# Mutating a minibinder against a fungal SDR-like protein

The binder covered a surface made mostly of loops on a short-chain dehydrogenase/reductase-like protein (SDR) from Dothideomycetes, where aromatic, aliphatic and proline side chains lay among charged residues and accessible backbone groups. The 78-residue minibinder met this surface with two helices and their connecting loop.

Target sequence: MSPRTIVVFGSGPGIGNHVAAAFASHGFEHVILLARNAERLKSSDAGFVTSASPKAKVTTLRLDLADTASIPGVLEKIEEIAPEIEVVFFNAAVVQFTEGALSVSVETIETDFKVTNLALYSIAQWAVPRLTTLAAKSPTTKPSLLVTNSHLPWDPVPQLLSLSLVKAAQRNMVTSLSRAYGERGVHFGLITVQGIVSPEAKVVNPKNIAEKAWNFFEEGKNLEIVIKEE

Starting binder sequence: SEERDDLRFLEMALKSKPAELEENRDFIDGEEAKNMENNLKIIRAVLERNKERLGDKYPEYAKIYEDLVRELEELKRQ

Computed backbone of the complex, before any changes:
């Protein structure tokens, strides 16, 4: 009997670690965390999840999503560690400010697309066949590809033009995948955070976002949940 | 308007960056530090071009900015 496994691309003290911990606390026995900072991964990222669910197995793998060529090799390692994966959670972006909309360099836009869109696409090419196979094989599972997004696709900020572009493209990709493959037992979902994430916020805080992400996963029906202050 | 966009940007940036830096203080690497330095330069530029419009909020925002700069400089020395 395979453990319920979640793979989190983009762990970290904000949304990523809190989502991982929420899934672990709700019965996900294996949590795989990926981020660029190996030291943080092995210590505070893994520790946060273990503290929330001491029985969960936590595995860490370093991955720089801007290094497009390295992604297939890391996905192969994930397969070796966890042959059966139920949830792929994608929570990655780089935030780089510019003074105005046309102050951003083409190189920055290219890198942001690598991190947010090309990486997600590469992961989806790998994940979707596996998730559809699991749906057919194990009808009690909820195979899912879940992606954090923001309000930037419809309410862009000029100082964040590059991030606004890549989040708009990401939203379109998840929507397209849902239309193409959603009736094969796989839930494709956008967890859209509208507002400023802060530990002190009433609603838009990492812990509450993570619990809403869990509920959204458990319902497993809708393309999108929007999380915003009331 | 450009003024509204700037003020929305400053509010977002100055509310989110202190918590981000504090959460990552022990593990910030060279690339993250450089990205934060760049982001602080942009915050400064937008803050200064809105000094009159901000009025009484300018000292509040400037203090948050200066604290971020100081904290990042301390982290770079570790």
């Amino acid at each position: 009997m395979s453990p319920r496994t979640i793979v989190v691309f983009g762990s970290g003290p904000g949304i990523g670690n809190h989502v991982a911990a929420a899934f672990a606390s709700h019965g996900f026995e294996h949590v795989i965390l990926l981020a660029r900072n190996a030291e943080r991964l092995k210590s505070s990222d893994a520790g946060f999840v273990t503290s929330a669910s001491p029985k969960a197995k936590v595995t860490t793998l370093r991955l720089d999503l801007a290094d497009t060529a390295s992604i297939p090799g890391v996905l192969e390692k994930i397969e070796e560690i966890a042959p059966e994966i139920e949830v792929v959670f994608f929570n990655a972006a780089v935030v780089q400010f510019t003074e105005g909309a046309l102050s951003v360099s083409v190189e920055t836009i290219e890198t942001d697309f690598k991190v947010t869109n090309l990486a997600l696409y590469s992961i989806a090419q790998w994940a979707v066949p596996r998730l559809t196979t699991l749906a057919a094989k194990s009808p009690t599972t909820k195979p899912s590809l879940l992606v954090t997004n923001s309000h930037l696709p419809w309410d862009p900020v000029p100082q964040l033009l590059s991030l606004s572009l890549v989040k708009a493209a990401q939203r379109n990709m998840v929507t397209s995948l849902s239309r193409a493959y959603g009736e094969r037992g796989v839930h494709f979902g956008l967890i859209t955070v509208q507002g400023i994430v802060s530990p002190e916020a009433k609603v838009v805080n990492p812990k509450n976002i993570a619990e809403k992400a869990w509920n959204f996963f458990e319902e497993g029906k809708n393309l999108e949940i929007v999380i915003k202050e009331e | 308007s450009e003024e509204r966009d700037d003020l929305r940007f400053l509010e977002m940036a100055l509310k989110s960056k202190p918590a981000e830096l504090e959460e990552n203080r022990d593990f910030i690497d060279g690339e993250e530090a450089k990205n934060m330095e760049n982001n602080l330069k942009i915050i400064r530029a937008v803050l200064e071009r809105n000094k009159e419009r901000l009025g009484d909020k300018y000292p509040e925002y400037a203090k948050i900015y200066e604290d971020l700069v100081r904290e990042l400089e301390e982290l770079k020395r570790q």

All structures and binding effects described here were predicted by computation, and none was measured. Each round mutated the parent, the best binder up to that point. Residues belong to the binder unless assigned to the target.

## Round 1: R8E+F9Y+E23Q+E32L

In the first helix, R8 formed a salt bridge with target D155, F9 lay against target F97, V157 and Q159, and E23 touched target P13. E32, in the second helix, grazed target R36, N37 and R40. With these mutations installed, the binder was predicted to be far inferior to the parent. It could not be placed reliably, although repulsion between E8 and target D155 was a plausible contributor.

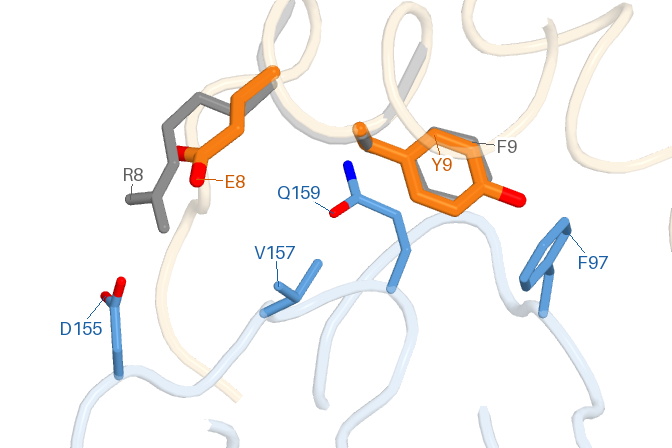
F9Y and R8E, overlaid on the parent's pose near target F97, D155, V157 and Q159, with old side chains gray, new ones orange and target residues blue. Here and below, any dashes link polar atoms that lie close in one sampled model; some don't hold up in repeat predictions, and the text doesn't count them.

## Round 2: M12K+K15E

On the first helix, M12 contacted target F97, L160 and I196, and K15 also rested on that isoleucine. Carrying both mutations, the binder was greatly impaired in predicted binding. K12 touched target V157 instead and E15 had no persistent partner, though S16 reached target I196. A charge at position 12 probably suited this hydrophobic patch poorly.

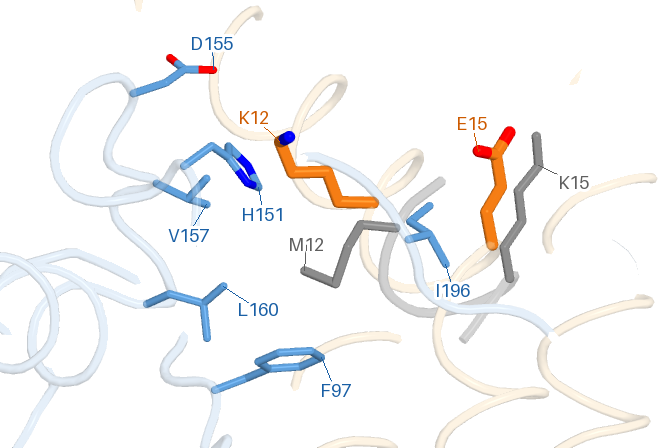
M12K and K15E near target F97, V157, L160 and I196.

## Round 3: N24R+N35D+N39I+V46A

N35 and N39, in the second helix, hydrogen-bonded to the backbone of target V95, and N39 also to that of target F97. N24 skimmed target P13 and R40, while V46 had no lasting contact. Benchmarked against the parent, the variant ranked far lower for predicted binding. Its position was unresolved, but neither aspartate nor isoleucine can donate a side-chain hydrogen bond as asparagine does, which may have mattered.

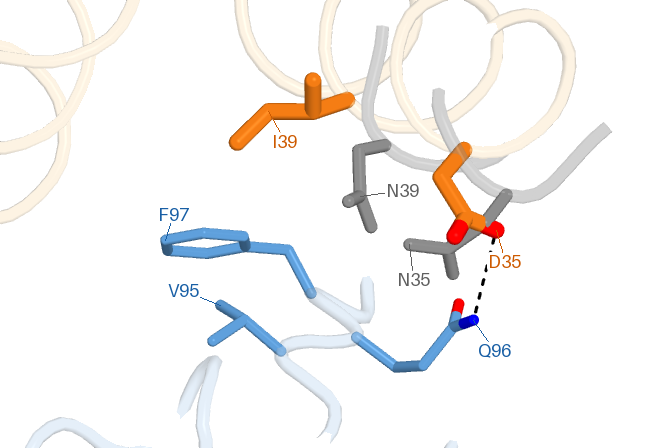
N39I and N35D near target V95, Q96 and F97.

## Round 4: A13V+R49E

A13 sat against target F97, and R49, in the second helix, engaged target E99 through a salt bridge and a backbone hydrogen bond. Binding was expected to be weaker than the parent's. V13 kept its contact, but E49 disengaged, presumably repelled. M12 lost its hydrophobic partners, and new hydrogen bonds to target V197 and S198 apparently did not compensate.

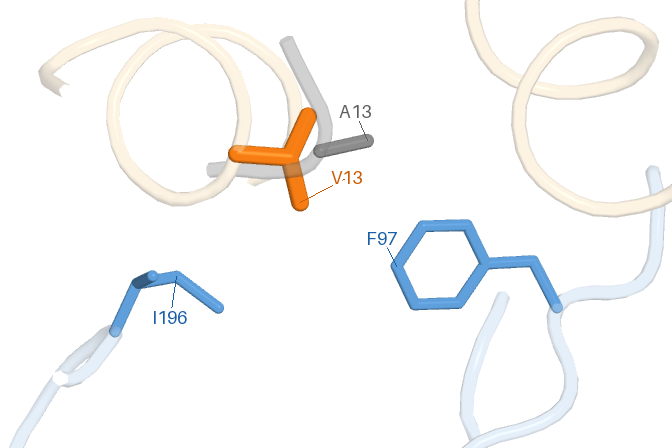
A13V near target F97 and I196.

## Round 5: D6N+D29N+N38Q+N39K

D6 hydrogen-bonded to target Q159, D29 in the loop paired with target R36, and N38 and N39 both bonded to the backbone of target F97. The variant was computed to bind much less strongly than the parent. N6 kept its bond, whereas N29 and Q38 lost their partners and K39 hydrogen-bonded only to target V95. The lost salt bridge and backbone bonds were likely costs.

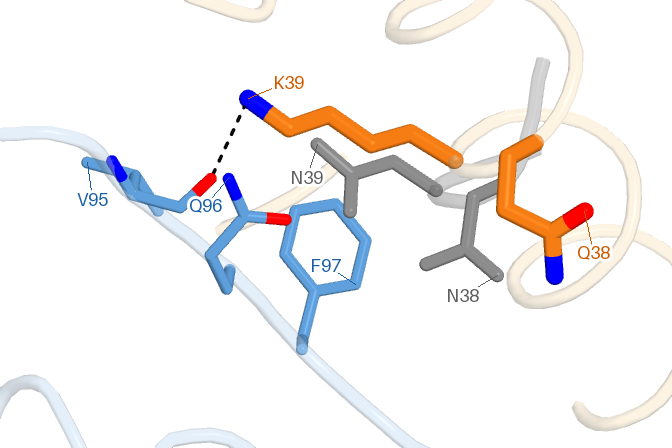
N39K and N38Q near target V95, Q96 and F97.

## Round 6: R8A+E31M

R8 formed a salt bridge with target D155, and E31, in the second helix, with target R36. The mutations gave a binder predicted to be markedly inferior. The pose shifted, A8 made no steady contact, and M31 touched target R36 without a complementary charge. At least one of the two ion pairs probably helped anchor the binder.

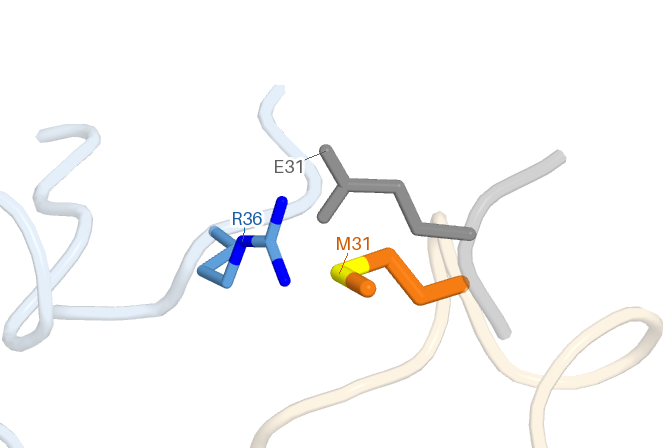
E31M beside target R36.

## Round 7: F9A+N35S

F9 covered target F97, V157 and Q159, and N35 bonded to the backbone of target V95. Modelled binding was severely impaired relative to the parent. A9 no longer reached target V157, and S35 bonded to target Q96 instead. N38, N39 and I43 all lost interactions with target F97, suggesting that the smaller side chains loosened the fit around it.

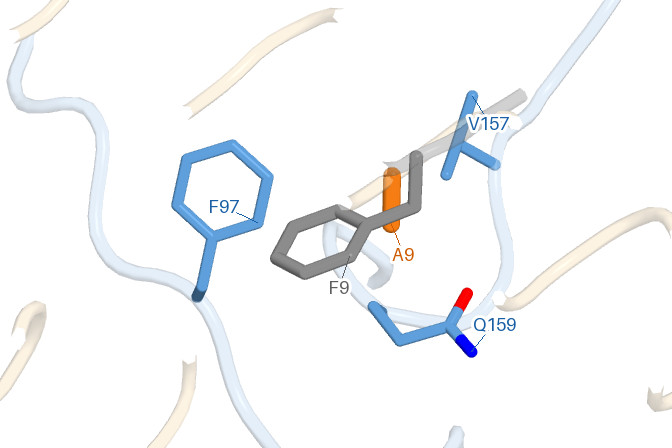
F9A near target F97, V157 and Q159.

## Round 8: R8Y+M12S

R8 paired with target D155, while M12 lay among target F97, L160 and I196. The variant ranked well below the parent for predicted binding. Y8 hydrogen-bonded to target H151 and touched target V157, S12 kept only target I196, and R49 lost its salt bridge. Tyrosine's new contacts seemingly could not offset the missing charge and hydrophobic bulk.

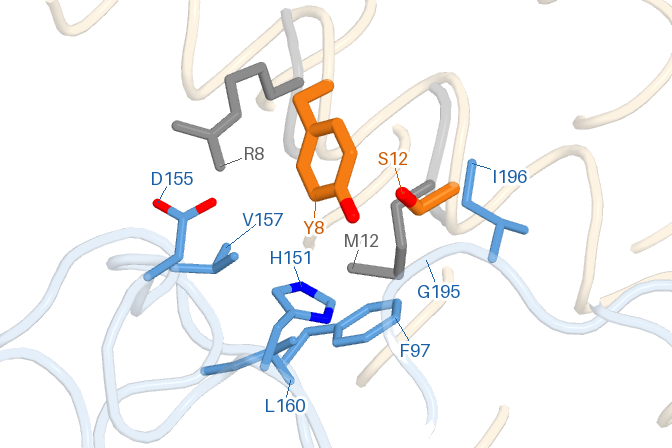
M12S and R8Y near target F97, H151, D155, V157, L160 and I196.

## Round 9: F27D+N39L

F27, in the loop, lay across target E39, R40, S43 and S44, and its backbone bonded to target N37. N39 bonded to the backbone of target V95 and F97. Binding was expected to be far weaker than the parent's, and no dependable pose emerged. Leucine could not supply the asparagine's hydrogen bonds, and D27 may have been repelled by target E39.

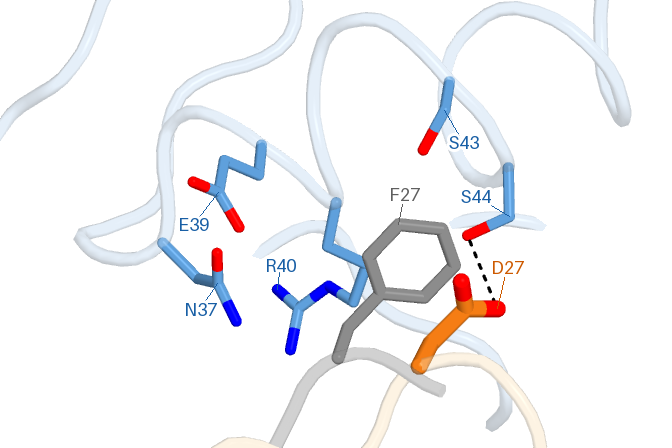
F27D near target N37, E39, R40, S43 and S44.

## Round 10: K15R+F27A

K15 rested on target I196, and F27 spanned target E39, R40, S43 and S44. The variant was computed to bind about as strongly as the parent, which was retained. R15 kept the lysine's contact and A27 touched only target E39, while A19 and E22 gained contacts with target P13 and P199, respectively. The aromatic ring therefore appeared dispensable, at least alongside K15R.

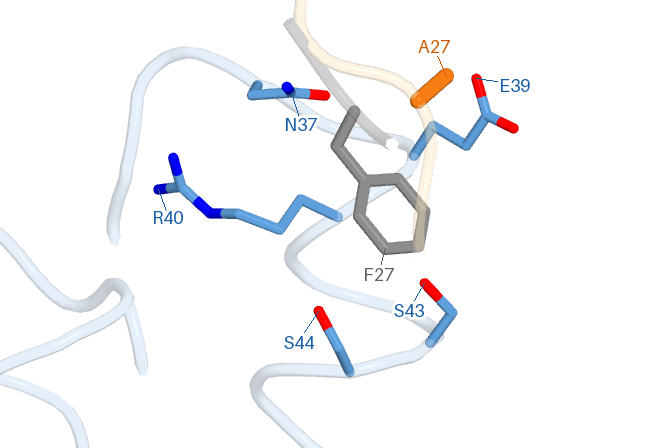
F27A near target N37, E39, R40, S43 and S44.

## Round 11: F9N+I43W

F9 and I43 contacted target F97 from the first and second helices. With both replaced, the binder was predicted to be far inferior, and its placement was uncertain. Asparagine removed hydrophobic surface and tryptophan may have crowded the target's ring, but their effects could not be separated.

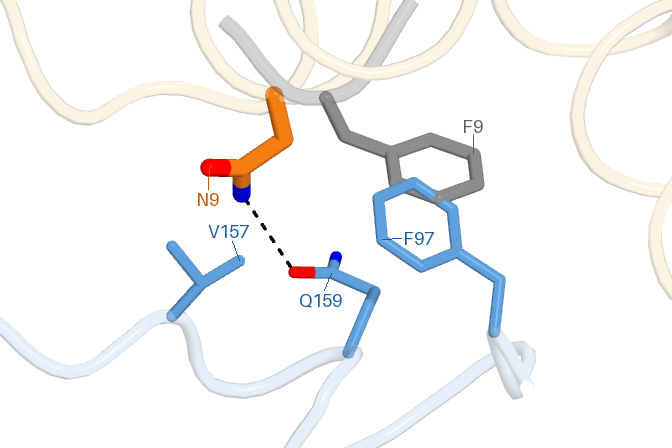
F9N near target F97, V157 and Q159.

## Round 12: D6P+E11S+N38S+I43V

D6 bonded to target Q159, E11 brushed target I196, N38 bonded to the backbone of target F97, and I43 touched its ring. Predicted binding was heavily impaired. P6 and S38 lost those hydrogen bonds, while S11 and V43 kept similar contacts. Proline may also have disturbed the first helix.

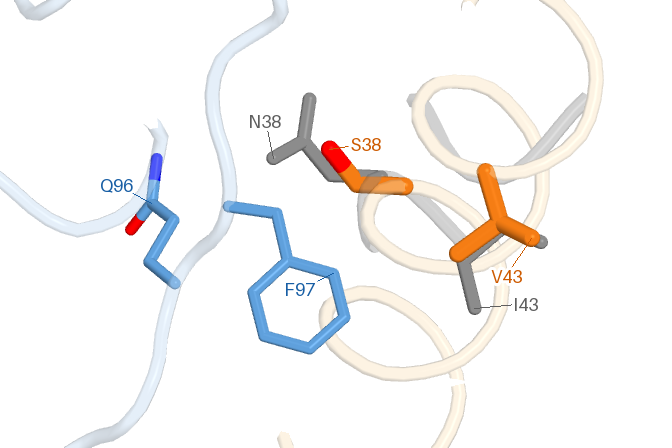
I43V and N38S near target Q96 and F97.

## Round 13: S16E+I42R

S16, in the first helix, lightly touched target I196, and I42, in the second, lay along target F97, T98 and E99. The variant ranked far below the parent for predicted binding and had no well-defined pose. Both mutations put longer, charged side chains beside hydrophobic target residues, a possible mismatch.

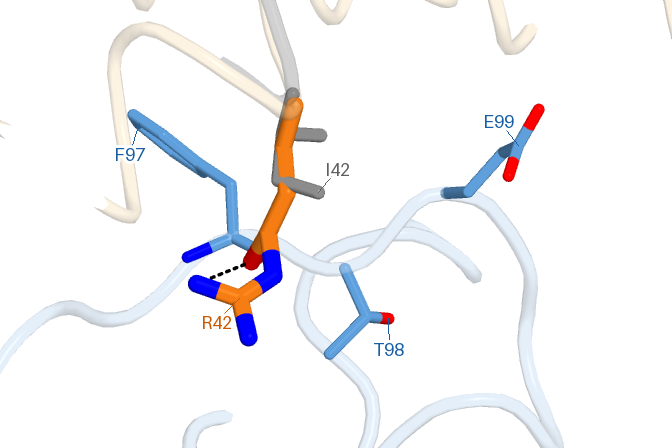
I42R near target F97, T98 and E99.

## Round 14: A13I+E23R+D29S+A45G

A13, E23 and A45 touched target F97, P13 and E99, respectively, and D29 paired with target R36. Expected binding was much weaker than the parent's. Without a trustworthy pose the cause remained open, though serine could not form the salt bridge and glycine tends to destabilize helices.

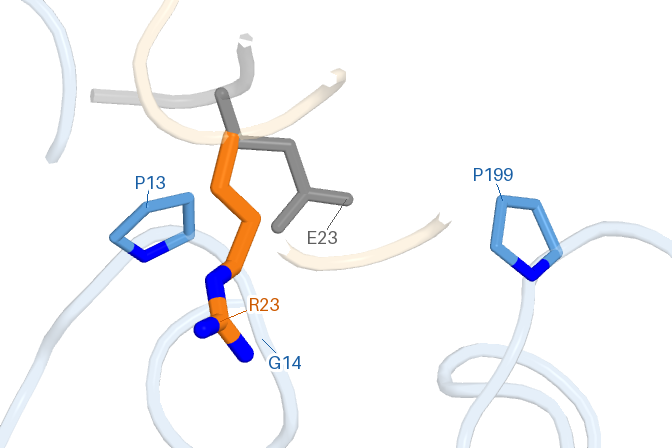
E23R near target P13, G14 and P199.

## Round 15: E23P+N39E+I43V+A45S

E23 touched target P13, N39 bonded to the backbone of target V95 and F97, and I43 and A45 met target F97 and E99, respectively. The variant was modelled as binding far less strongly than the parent and could not be positioned with confidence. Proline may have distorted the first helix, and glutamate lacked the hydrogen-bond donor of N39.

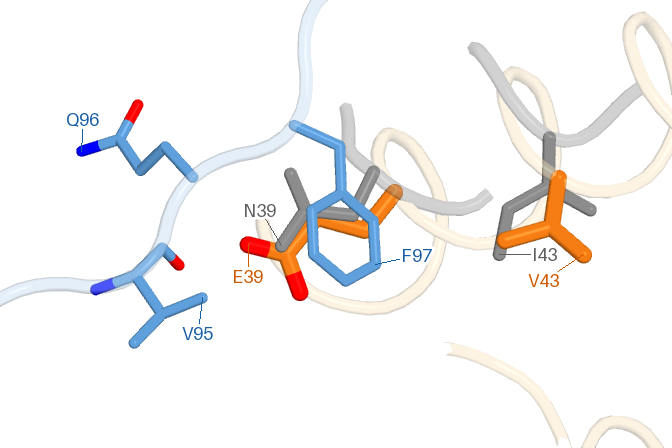
N39E and I43V near target V95, Q96 and F97.

## Round 16: N24H+I42V

N24, late in the first helix, skimmed target P13 and R40, and I42 lay along target F97, T98 and E99. With these mutations installed, the binder was predicted to be superior, and it became the parent. H24 and V42 kept essentially the same partners. F27 and D29 gained contacts with target N37, while N38 lost its backbone bond and M12 left target L160. These small shifts did not clearly explain the gain, and neither mutation was tested alone.

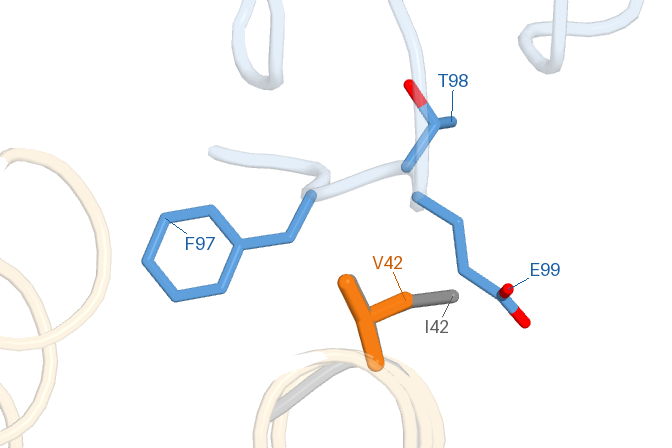
I42V near target F97, T98 and E99.

## Round 17: N35I+N38L

In this parent, N35 bonded to the backbone of target V95, and N38 had no stable contact. The variant was greatly impaired in predicted binding, so the parent was kept. I35 and L38 only grazed the target loop around Q96, and D29 lost its bond to target N37. Losing the N35 hydrogen bond was a likely cause.

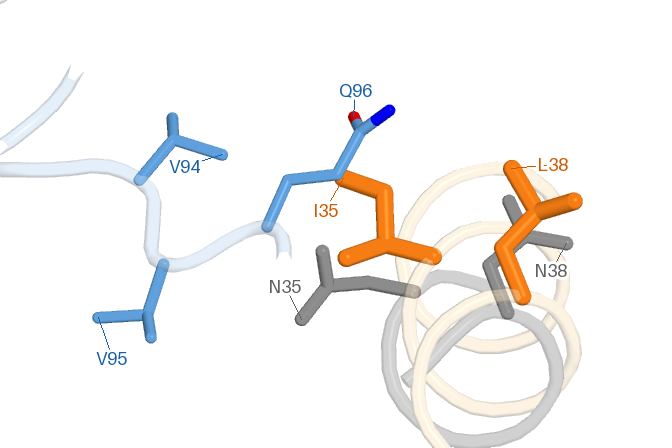
N35I and N38L near target V94, V95 and Q96.

## Round 18: D5A+E22L+E23L+E32T

D5 touched target P158, E22 had no regular partner, E23 touched target P13, and E32 paired with target R40. Benchmarked against the parent, the variant ranked higher for predicted binding and was carried forward. L22 settled against target P199 and E200, and L23 against target G14, P199 and P206. A5 made only slight contact and T32 none that persisted, while D29 switched its salt bridge from target R36 to R40. Hydrophobic cover for the prolines plausibly helped, although no mutation was isolated.

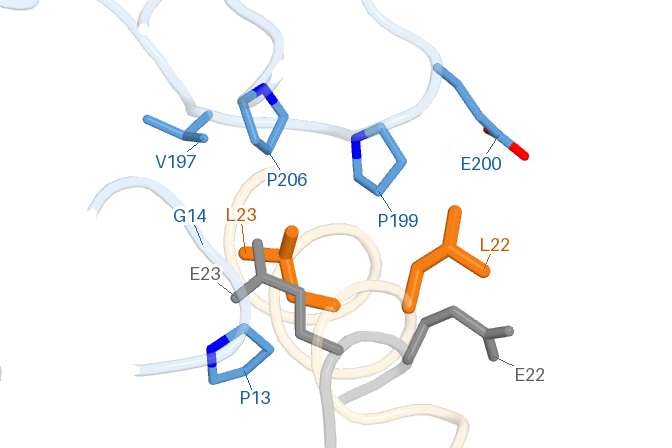
E23L and E22L near target P13, G14, P199, E200 and P206.

## The final design

The best design carried D5A+E22L+E23L+N24H+E32T+I42V. Its predicted binding was far better than that of the starting binder, and its interface was modelled with confidence.

Final binder sequence: SEERADLRFLEMALKSKPAELLLHRDFIDGETAKNMENNLKVIRAVLERNKERLGDKYPEYAKIYEDLVRELEELKRQ

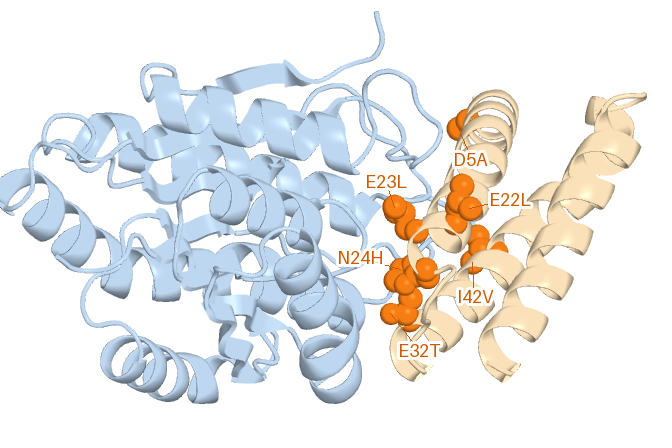
The final complex, with the target pale blue, the binder pale orange and side chains that differ from the start as orange spheres.

## What the predictions favored

The predictions favored a largely hydrophobic enclosure for target F97, built from F9, M12, a small A13, V42 and I43. A second hydrophobic patch, around target P199 and P206, suited leucines at 22 and 23. Asparagines at 35 and 39 supplied hydrogen bonds to the backbone of target V95 and F97, and every variant replacing either fared far worse. Complementary charges completed the interface: arginines at 8 and 49 for target D155 and E99, and acidic residues at 29 and 31 for target R40 and R36. Position 27 appeared to tolerate losing its ring.

The predictions argued against charged or small polar residues in place of the hydrophobic ones around target F97, against removing or reversing those charges, and against proline in the first helix. Because every round combined mutations, these preferences remained inferences rather than isolated effects.